User: How can a minibinder grip a site made largely of loops, where exposed backbone and charged side chains lie beside small nonpolar patches? The target is the UPF0201 protein Desmu_0586 from Desulfurococcaceae.

Target: MVRVVVEAEVRPTEDSEKVKKAVGNVFAGDVVISDQGGGYRLARGVSLTIESLKPLRELARVQQVEPALRSYIHRHRENRAITILLHKQAAYVGKLSLVDSEKESPLGAIRITVEGDEAELDEASRYLTGSS

Starting binder: SAAFAEAFISVLEKAGSTINKEDIRELIAKLKSPELMQRIKAAFEKAKNGTQADGFQLLATVQEVEREN

Computed backbone of the complex, before any changes:
Amino acid sequence: MVRVVVEAEVRPTEDSEKVKKAVGNVFAGDVVISDQGGGYRLARGVSLTIESLKPLRELARVQQVEPALRSYIHRHRENRAITILLHKQAAYVGKLSLVDSEKESPLGAIRITVEGDEAELDEASRYLTGSS
Amino acid sequence: SAAFAEAFISVLEKAGSTINKEDIRELIAKLKSPELMQRIKAAFEKAKNGTQADGFQLLATVQEVEREN
């Protein structure tokens, strides 16, 4: 059983509903906005199933970038976690754009963390990149 | 002008801006620096008929101007 965490910073000048929509374009689940101080908020969702990332999978399929996503996951996988960073503004308009750091997204990135053991992460990778 | 602000917002929205629209209107209305206004207009013209990357650059320019204003 994987644990999926999706997070996006909501900067003081950002509309929280727009950021929540951006997250909802890549994550199927409840997204909660919490105050972080200084006008910053955090949009966060948690799920115990990789199927919460079905929207992400579908974007990868529509854009035909599953090989790039597979390579990206391989490069950003650790023993117990896969980390995927997405361009927030691209996600807001329904496009998948992978980034290698928060700085590549002008108002911060969407961070997806998939936690699990090796077998669970292998299955998650296969789910996201088109093997099931 | 108000017409410019609305055209500017429209281009930002197409670029995927998550910034509050009223904050953008306020920035445009209160921007006094001719240099900062010129930077905004230059980035806007490039993004208006440009690539998605030009649109993302417009967003970055807005953030820079907001900080400097």

Reply: It must compensate polar groups for the water they lose while covering nonpolar surface. All structures and binding effects here are computed, with none tested experimentally.

User: Each step is compared with the current lead, initially this binder. Its Glu13 pairs with target Lys18, its loop residue Thr18 hydrogen-bonds to target Glu14 and Gln89, and its Asp23 grazes target Pro12 and Thr13. Does binding rise after p.Glu13Trp, p.Thr18Glu and p.Asp23His?

Reply: No, predicted binding falls sharply. No reliable pose emerges. A carboxylate beside target Glu14 may be repelled, but no replacement is isolated.

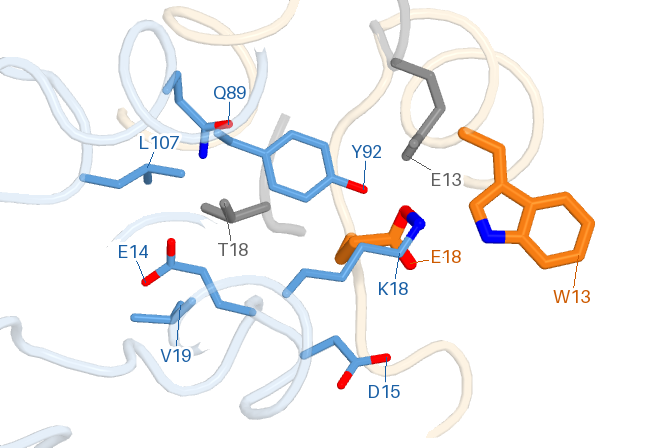
Replacements p.Thr18Glu and p.Glu13Trp (old side chains gray, new orange), with target Glu14, Lys18 and Gln89 in blue. Throughout, dashed lines are the polar contacts of just the one model drawn; a bond that most other predictions lack is treated as absent in the text.

User: Binder Arg67, in helix 4, has no steady target contact. How does p.Arg67Glu look?

Reply: Unremarkable, with predicted binding about unchanged. Glutamate finds no steady partner either, so the start stays.

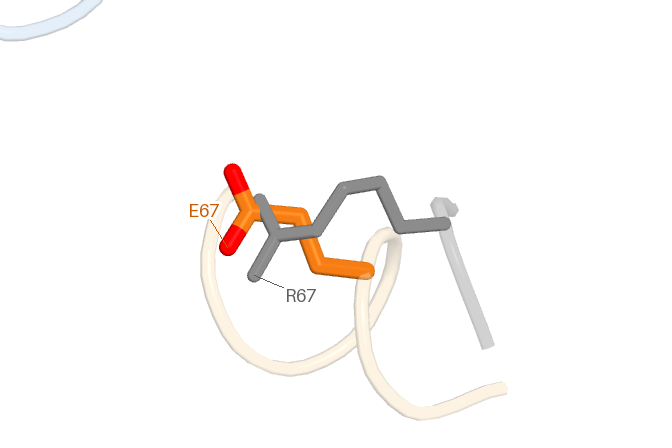
Replacement p.Arg67Glu, with no target residue near enough to draw.

User: Binder Phe56, in helix 4, rests against target His87, Gln89 and Ala90. Could p.Phe56Tyr, p.Asp23Pro and p.Arg67Glu give a tighter hold?

Reply: Yes, a much tighter predicted hold, making this the current lead. Tyr56 keeps target His87 and Gln89, Pro23 in helix 2 meets target Thr13, and Glu67 now forms a salt bridge with target Arg11, although binder Glu13 loses its own. Since Glu67 alone changes little, its companions may reposition the binder.

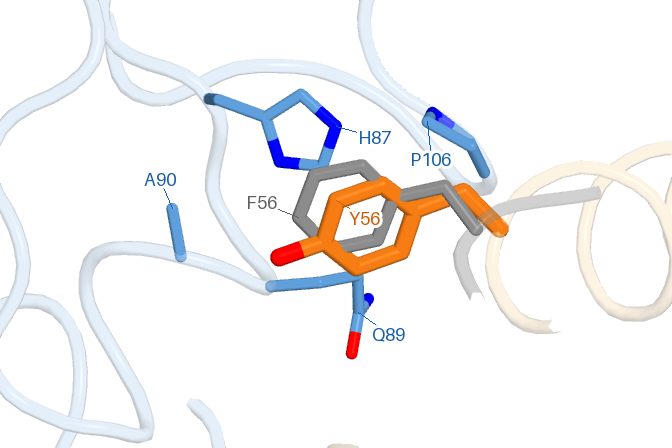
Replacement p.Phe56Tyr, with target His87, Gln89, Ala90 and Pro106.

User: Besides hydrogen-bonding, binder Thr18 nestles against target Lys18, Val19 and Tyr92. Does p.Thr18Ser disrupt association?

Reply: No, modelled association is essentially unaffected, and threonine stays. Serine loses that packing but keeps the hydrogen bonds, suggesting that the hydroxyl matters more than the methyl.

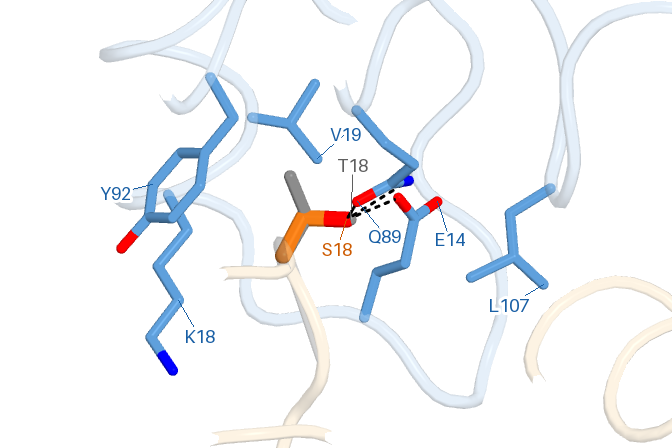
Replacement p.Thr18Ser, with target Glu14, Val19, Gln89 and Tyr92.

User: Binder Ser17, in the same loop, brushes target Lys18, Gln89 and Tyr92. If built, would p.Ser17Thr beat the current lead?

Reply: Most likely, by prediction, and it is carried forward. Its own contacts stay faint and do not explain the gain, though binder Leu59 now reaches target Leu107.

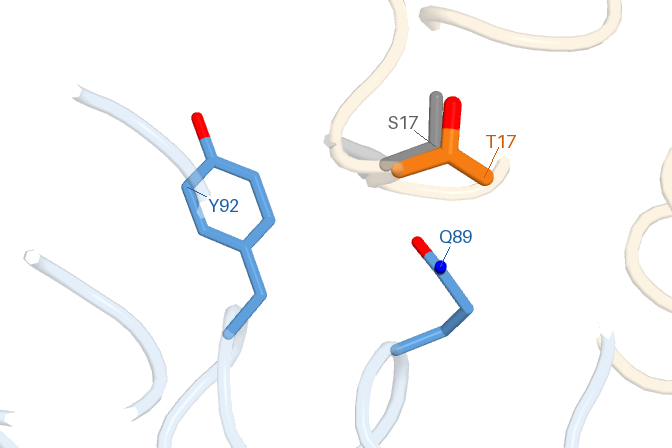
Replacement p.Ser17Thr, with target Gln89 and Tyr92.

User: Binder Glu66, in helix 4, forms a salt bridge with target Arg11 and hydrogen-bonds to target Thr13. Is p.Glu66Tyr bad news?

Reply: Yes, predicted binding weakens. The ring lies against target Pro12 and Thr13, which apparently fails to repay the lost polar bonds in this setting.

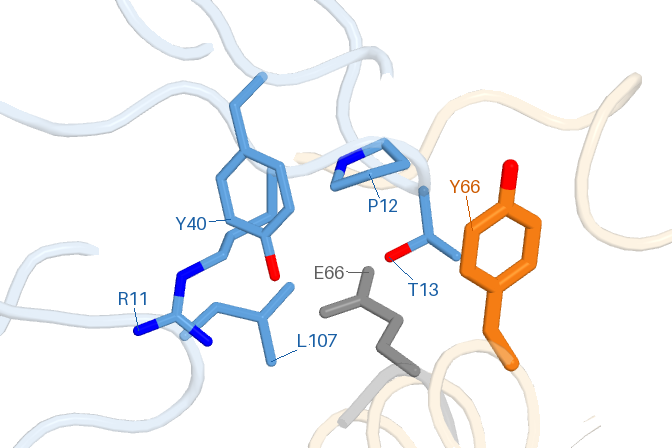
Replacement p.Glu66Tyr, with target Arg11, Pro12 and Thr13.

User: Binder Phe8, in helix 1, has no steady target contact, while Leu59, in helix 4, touches target Gln89, Pro106 and Leu107. Does binding rise after p.Phe8Val, p.Leu59Ala and p.Glu66Tyr?

Reply: Yes, predicted binding rises, and all three enter the current lead. Val8 stays clear of the target, Ala59 only skims target Leu107, and Tyr66 again covers target Pro12 and Thr13. As with Tyr66 alone, binder Gln63 gains hydrogen bonding to target Thr13. The smaller side chains may let the helix settle better around the ring, but neither can be credited separately.

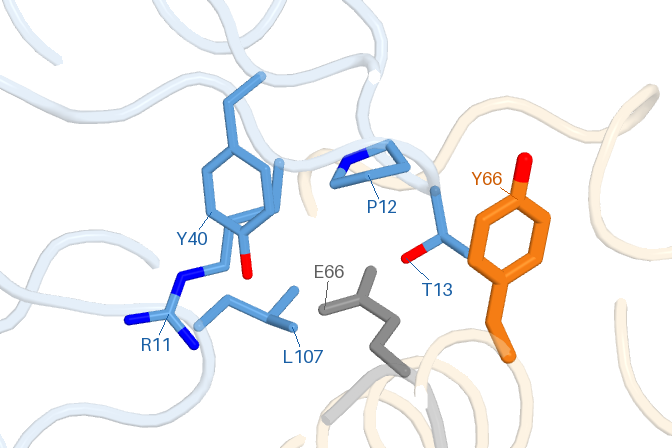
Replacement p.Glu66Tyr, with target Pro12, Thr13 and Tyr40.

User: Binder loop residue Gly16 grazes target Gln89, Tyr92 and Val93, while Pro23 and Tyr66 share target Thr13. How do p.Gly16Met, p.Pro23Leu and p.Tyr66Phe look?

Reply: Poor; predicted binding deteriorates greatly. Met16 meets target Val93 and the others keep their partners, so contacts do not explain it. Losing glycine's backbone freedom might strain the loop.

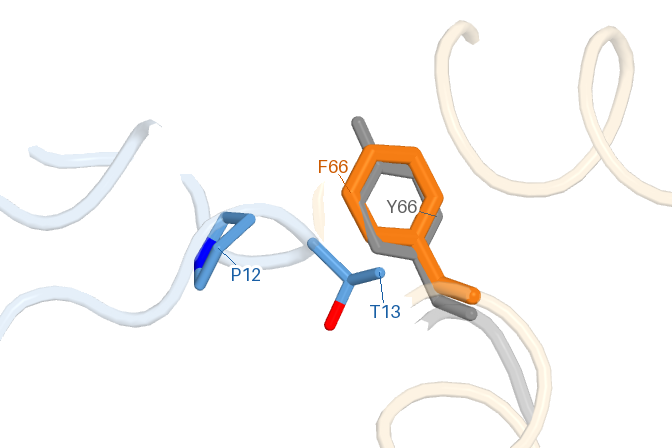
Replacement p.Tyr66Phe, with target Pro12 and Thr13.

User: In the binder loop, Thr17 touches lightly, Thr18 makes its hydrogen bonds, and Asn20 pairs backbones with target Thr13. Could p.Thr17Tyr, p.Thr18Val and p.Asn20Lys tighten the hold?

Reply: No, the predicted hold is far looser, without a dependable pose. Valine lacks threonine's hydroxyl, a plausible but unisolated cause.

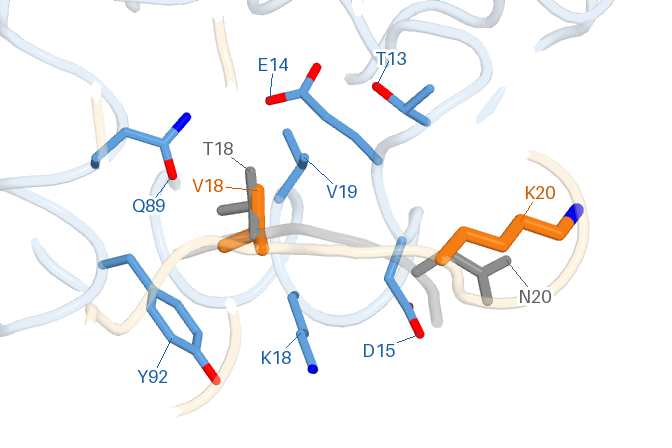
Replacements p.Thr18Val and p.Asn20Lys, with target Thr13, Glu14, Asp15 and Gln89.

User: Binder Asn20 also lies against target Glu14 and Asp15. Does p.Asn20Asp disrupt association?

Reply: No, computed association is about the same, and asparagine stays. Aspartate keeps those contacts and the backbone bond, which may explain its tolerance beside acidic residues.

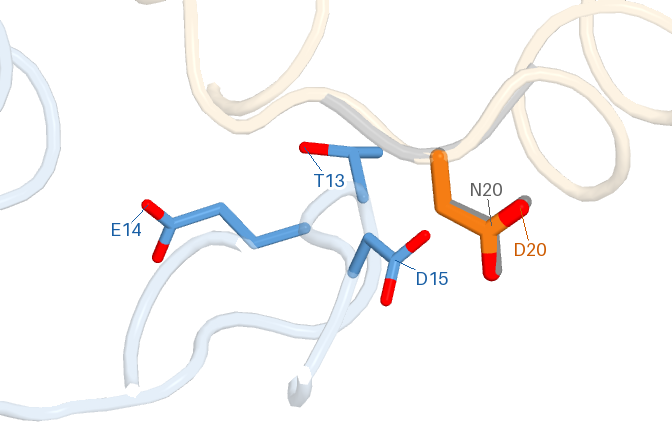
Replacement p.Asn20Asp, with target Thr13, Glu14 and Asp15.

User: Binder Ala15, in helix 1, skims target Val93; Thr17 touches lightly and Tyr66 covers target Pro12 and Thr13. Would a variant with p.Ala15Glu, p.Thr17Glu and p.Tyr66His beat the current lead?

Reply: Probably not; it is predicted to fall short. Glu15 has no steady partner and the others keep theirs, leaving the cause unclear.

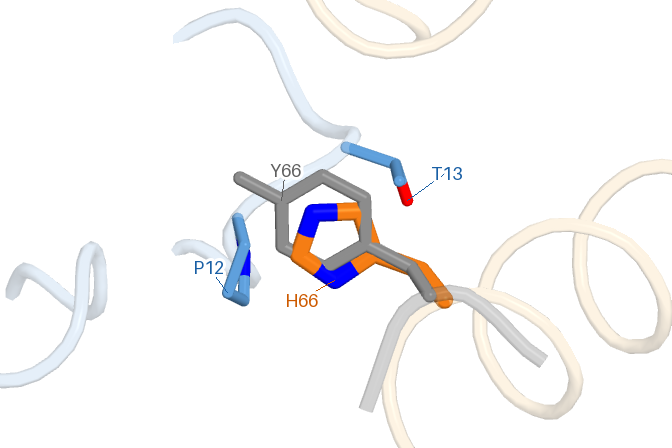
Replacement p.Tyr66His, with target Pro12 and Thr13.

User: Binder Gln63, in helix 4, bonds to target Thr13 and touches target Arg11 and Leu107. Is p.Gln63Tyr bad news alongside p.Ala15Gly at the fringe and p.Thr18Ser in the loop?

Reply: Neither good nor bad in the predictions, so none is kept. Ser18 retains its hydrogen bonds. Tyr63 trades target Thr13 for contact with target Pro12 and a hydrogen bond to target Tyr40, possibly an even exchange.

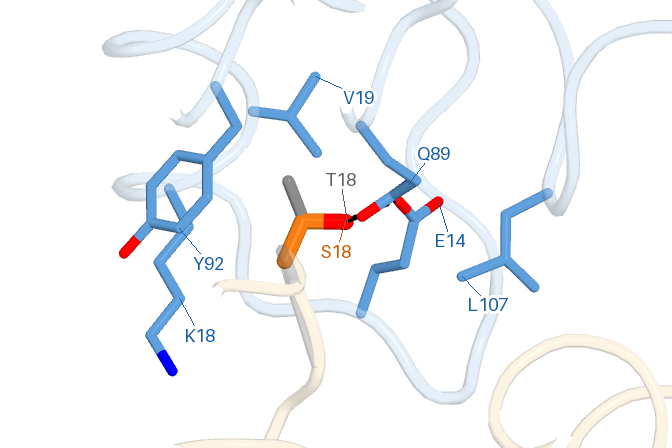
Replacement p.Thr18Ser, with target Glu14, Lys18 and Gln89.

User: With binder Thr18 still bonded to target Glu14 and Gln89, does binding rise after p.Thr18Leu?

Reply: No, predicted binding falls. Leucine keeps the packing and adds target Lys88, but loses those hydrogen bonds. Nonpolar bulk seems a poor substitute for the hydroxyl.

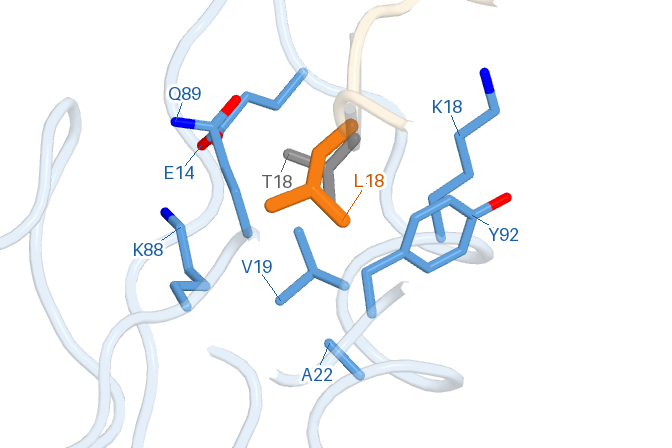
Replacement p.Thr18Leu, with target Glu14, Lys88 and Gln89.

User: Binder Tyr56 touches target His87, Gln89 and Pro106, and Glu67 now hydrogen-bonds to target Tyr40. How do p.Tyr56Thr and p.Glu67Ser look with p.Thr18Ile?

Reply: Poor; modelled binding deteriorates. Ile18 has no side-chain hydrogen bonds, Thr56 loses target His87, and Ser67 hardly reaches target Tyr40. Any of these could contribute.

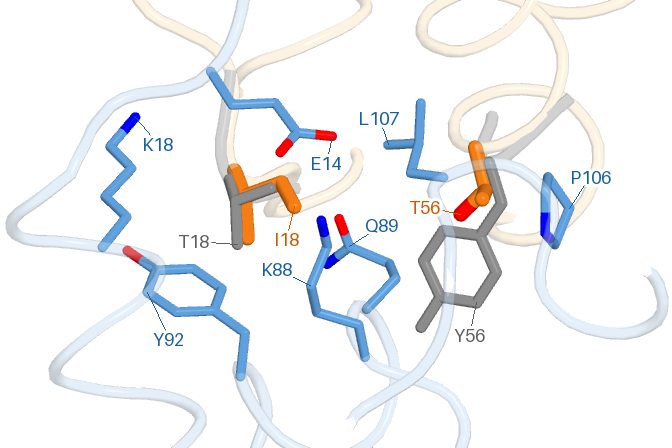
Replacements p.Thr18Ile and p.Tyr56Thr, with target Glu14, Gln89 and Pro106.

User: Binder Asn20 and Gln63 bond to target Thr13, and Glu67 to target Tyr40. Could p.Asn20Lys, p.Gln63Lys and p.Glu67Trp give a tighter hold?

Reply: No, a far looser hold is predicted. Lys20 keeps its contacts, but Trp67 finds no steady partner, and Lys63 loses its hydrogen bonds and sits near target Arg11. Charge repulsion probably contributes.

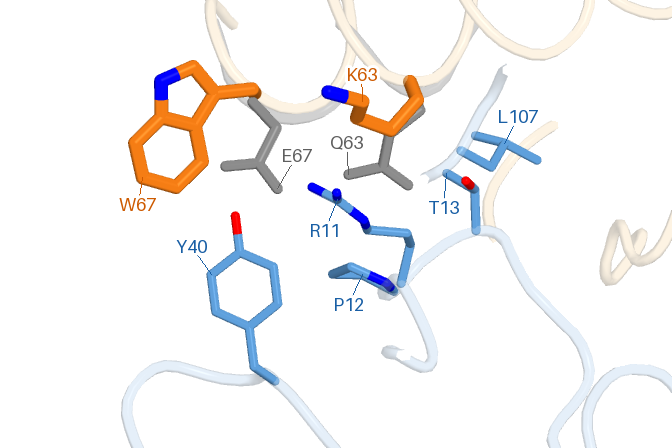
Replacements p.Gln63Lys and p.Glu67Trp, with target Arg11, Thr13 and Tyr40.

User: Does p.Tyr56Gln, removing the binder ring that rests on target His87, disrupt association?

Reply: No, predicted association barely moves, and tyrosine stays. Glutamine keeps target Gln89 and Pro106, so the lost histidine contact appears dispensable.

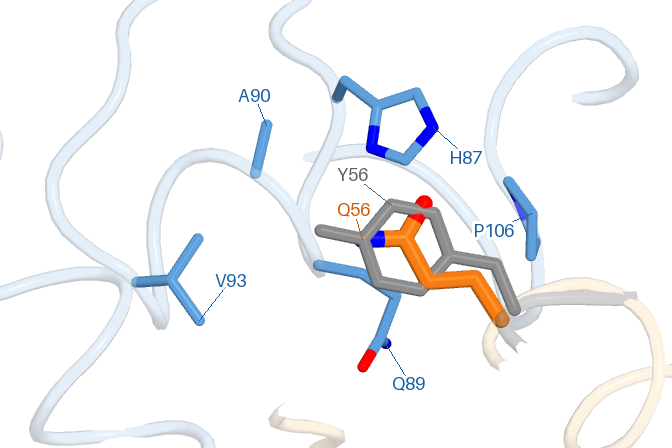
Replacement p.Tyr56Gln, with target His87, Gln89 and Pro106.

User: Binder Gln52, in helix 4, brushes target Val93 and Lys95. Would p.Gln52Glu, with p.Thr18Asn and p.Gln63Tyr at those hydrogen-bonding positions, beat the current lead?

Reply: Probably not; weaker binding is expected. Glu52 gains a salt bridge to target Lys95 and Tyr63 bonds to target Tyr40. Asn18 still bonds to target Gln89 but not to target Glu14, a loss that may outweigh the gains.

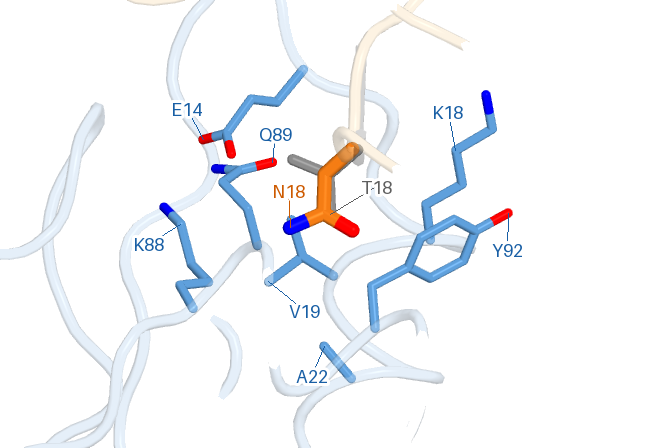
Replacement p.Thr18Asn, with target Glu14, Gln89 and Tyr92.

User: Binder Ala15 skims target Val93, Pro23 touches target Thr13, and Ala60, in helix 4, meets target Pro106. Are p.Ala15Glu, p.Pro23Val and p.Ala60Thr bad news?

Reply: Neither good nor bad for predicted binding, so the current lead stands. Glu15 has no steady partner, and Thr60 only grazes target Pro106 and Leu107. Val23 still meets target Thr13, suggesting that proline is replaceable.

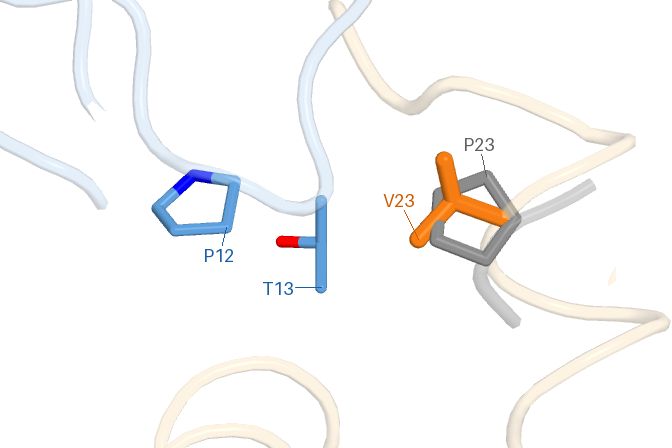
Replacement p.Pro23Val, with target Pro12 and Thr13.

User: Which design ranks highest overall?

Reply: The one carrying p.Phe8Val, p.Ser17Thr, p.Asp23Pro, p.Phe56Tyr, p.Leu59Ala, p.Glu66Tyr and p.Arg67Glu. It is predicted to bind far better than the start, with a confidently modelled interface.

Final binder: SAAFAEAVISVLEKAGTTINKEPIRELIAKLKSPELMQRIKAAFEKAKNGTQADGYQLAATVQEVYEEN

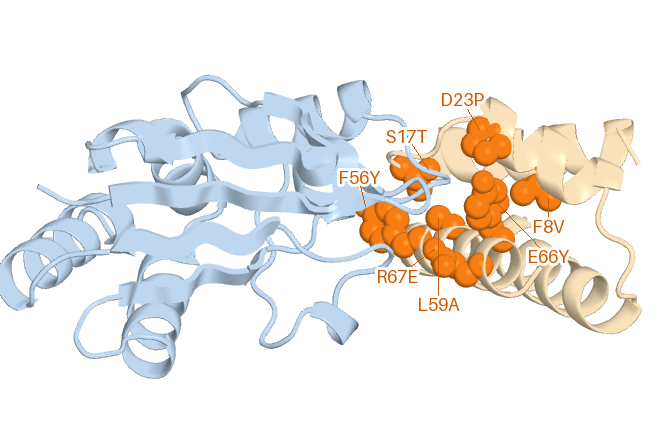
The final complex, with the target pale blue, the binder pale orange and side chains differing from the start as orange spheres.

User: What does this target want from a binder?

Reply: The predictions favor a binder loop whose backbone, at positions 18 to 20, bonds to target Asp15, Lys18 and Thr13. Position 18 does best with a small hydroxyl side chain, threonine or serine, reaching both target Glu14 and Gln89. Beside it, threonine is preferred to serine at 17, and proline or valine at 23 can rest on target Thr13.

Along binder helix 4, they favor tyrosine or glutamine at 56 against target Gln89 and Pro106, and a neutral hydrogen-bonding residue at 63. Glu67 can bond to target Tyr40, though it brings no gain alone, and Tyr66 is favored only in the company of Val8 and Ala59.

They argue against trading the hydroxyl at 18 for nonpolar bulk. Less certainly, because these replacements come in groups, they also disfavor charge at 18, a large residue in place of binder Gly16, and a positive side chain at 63 beside target Arg11.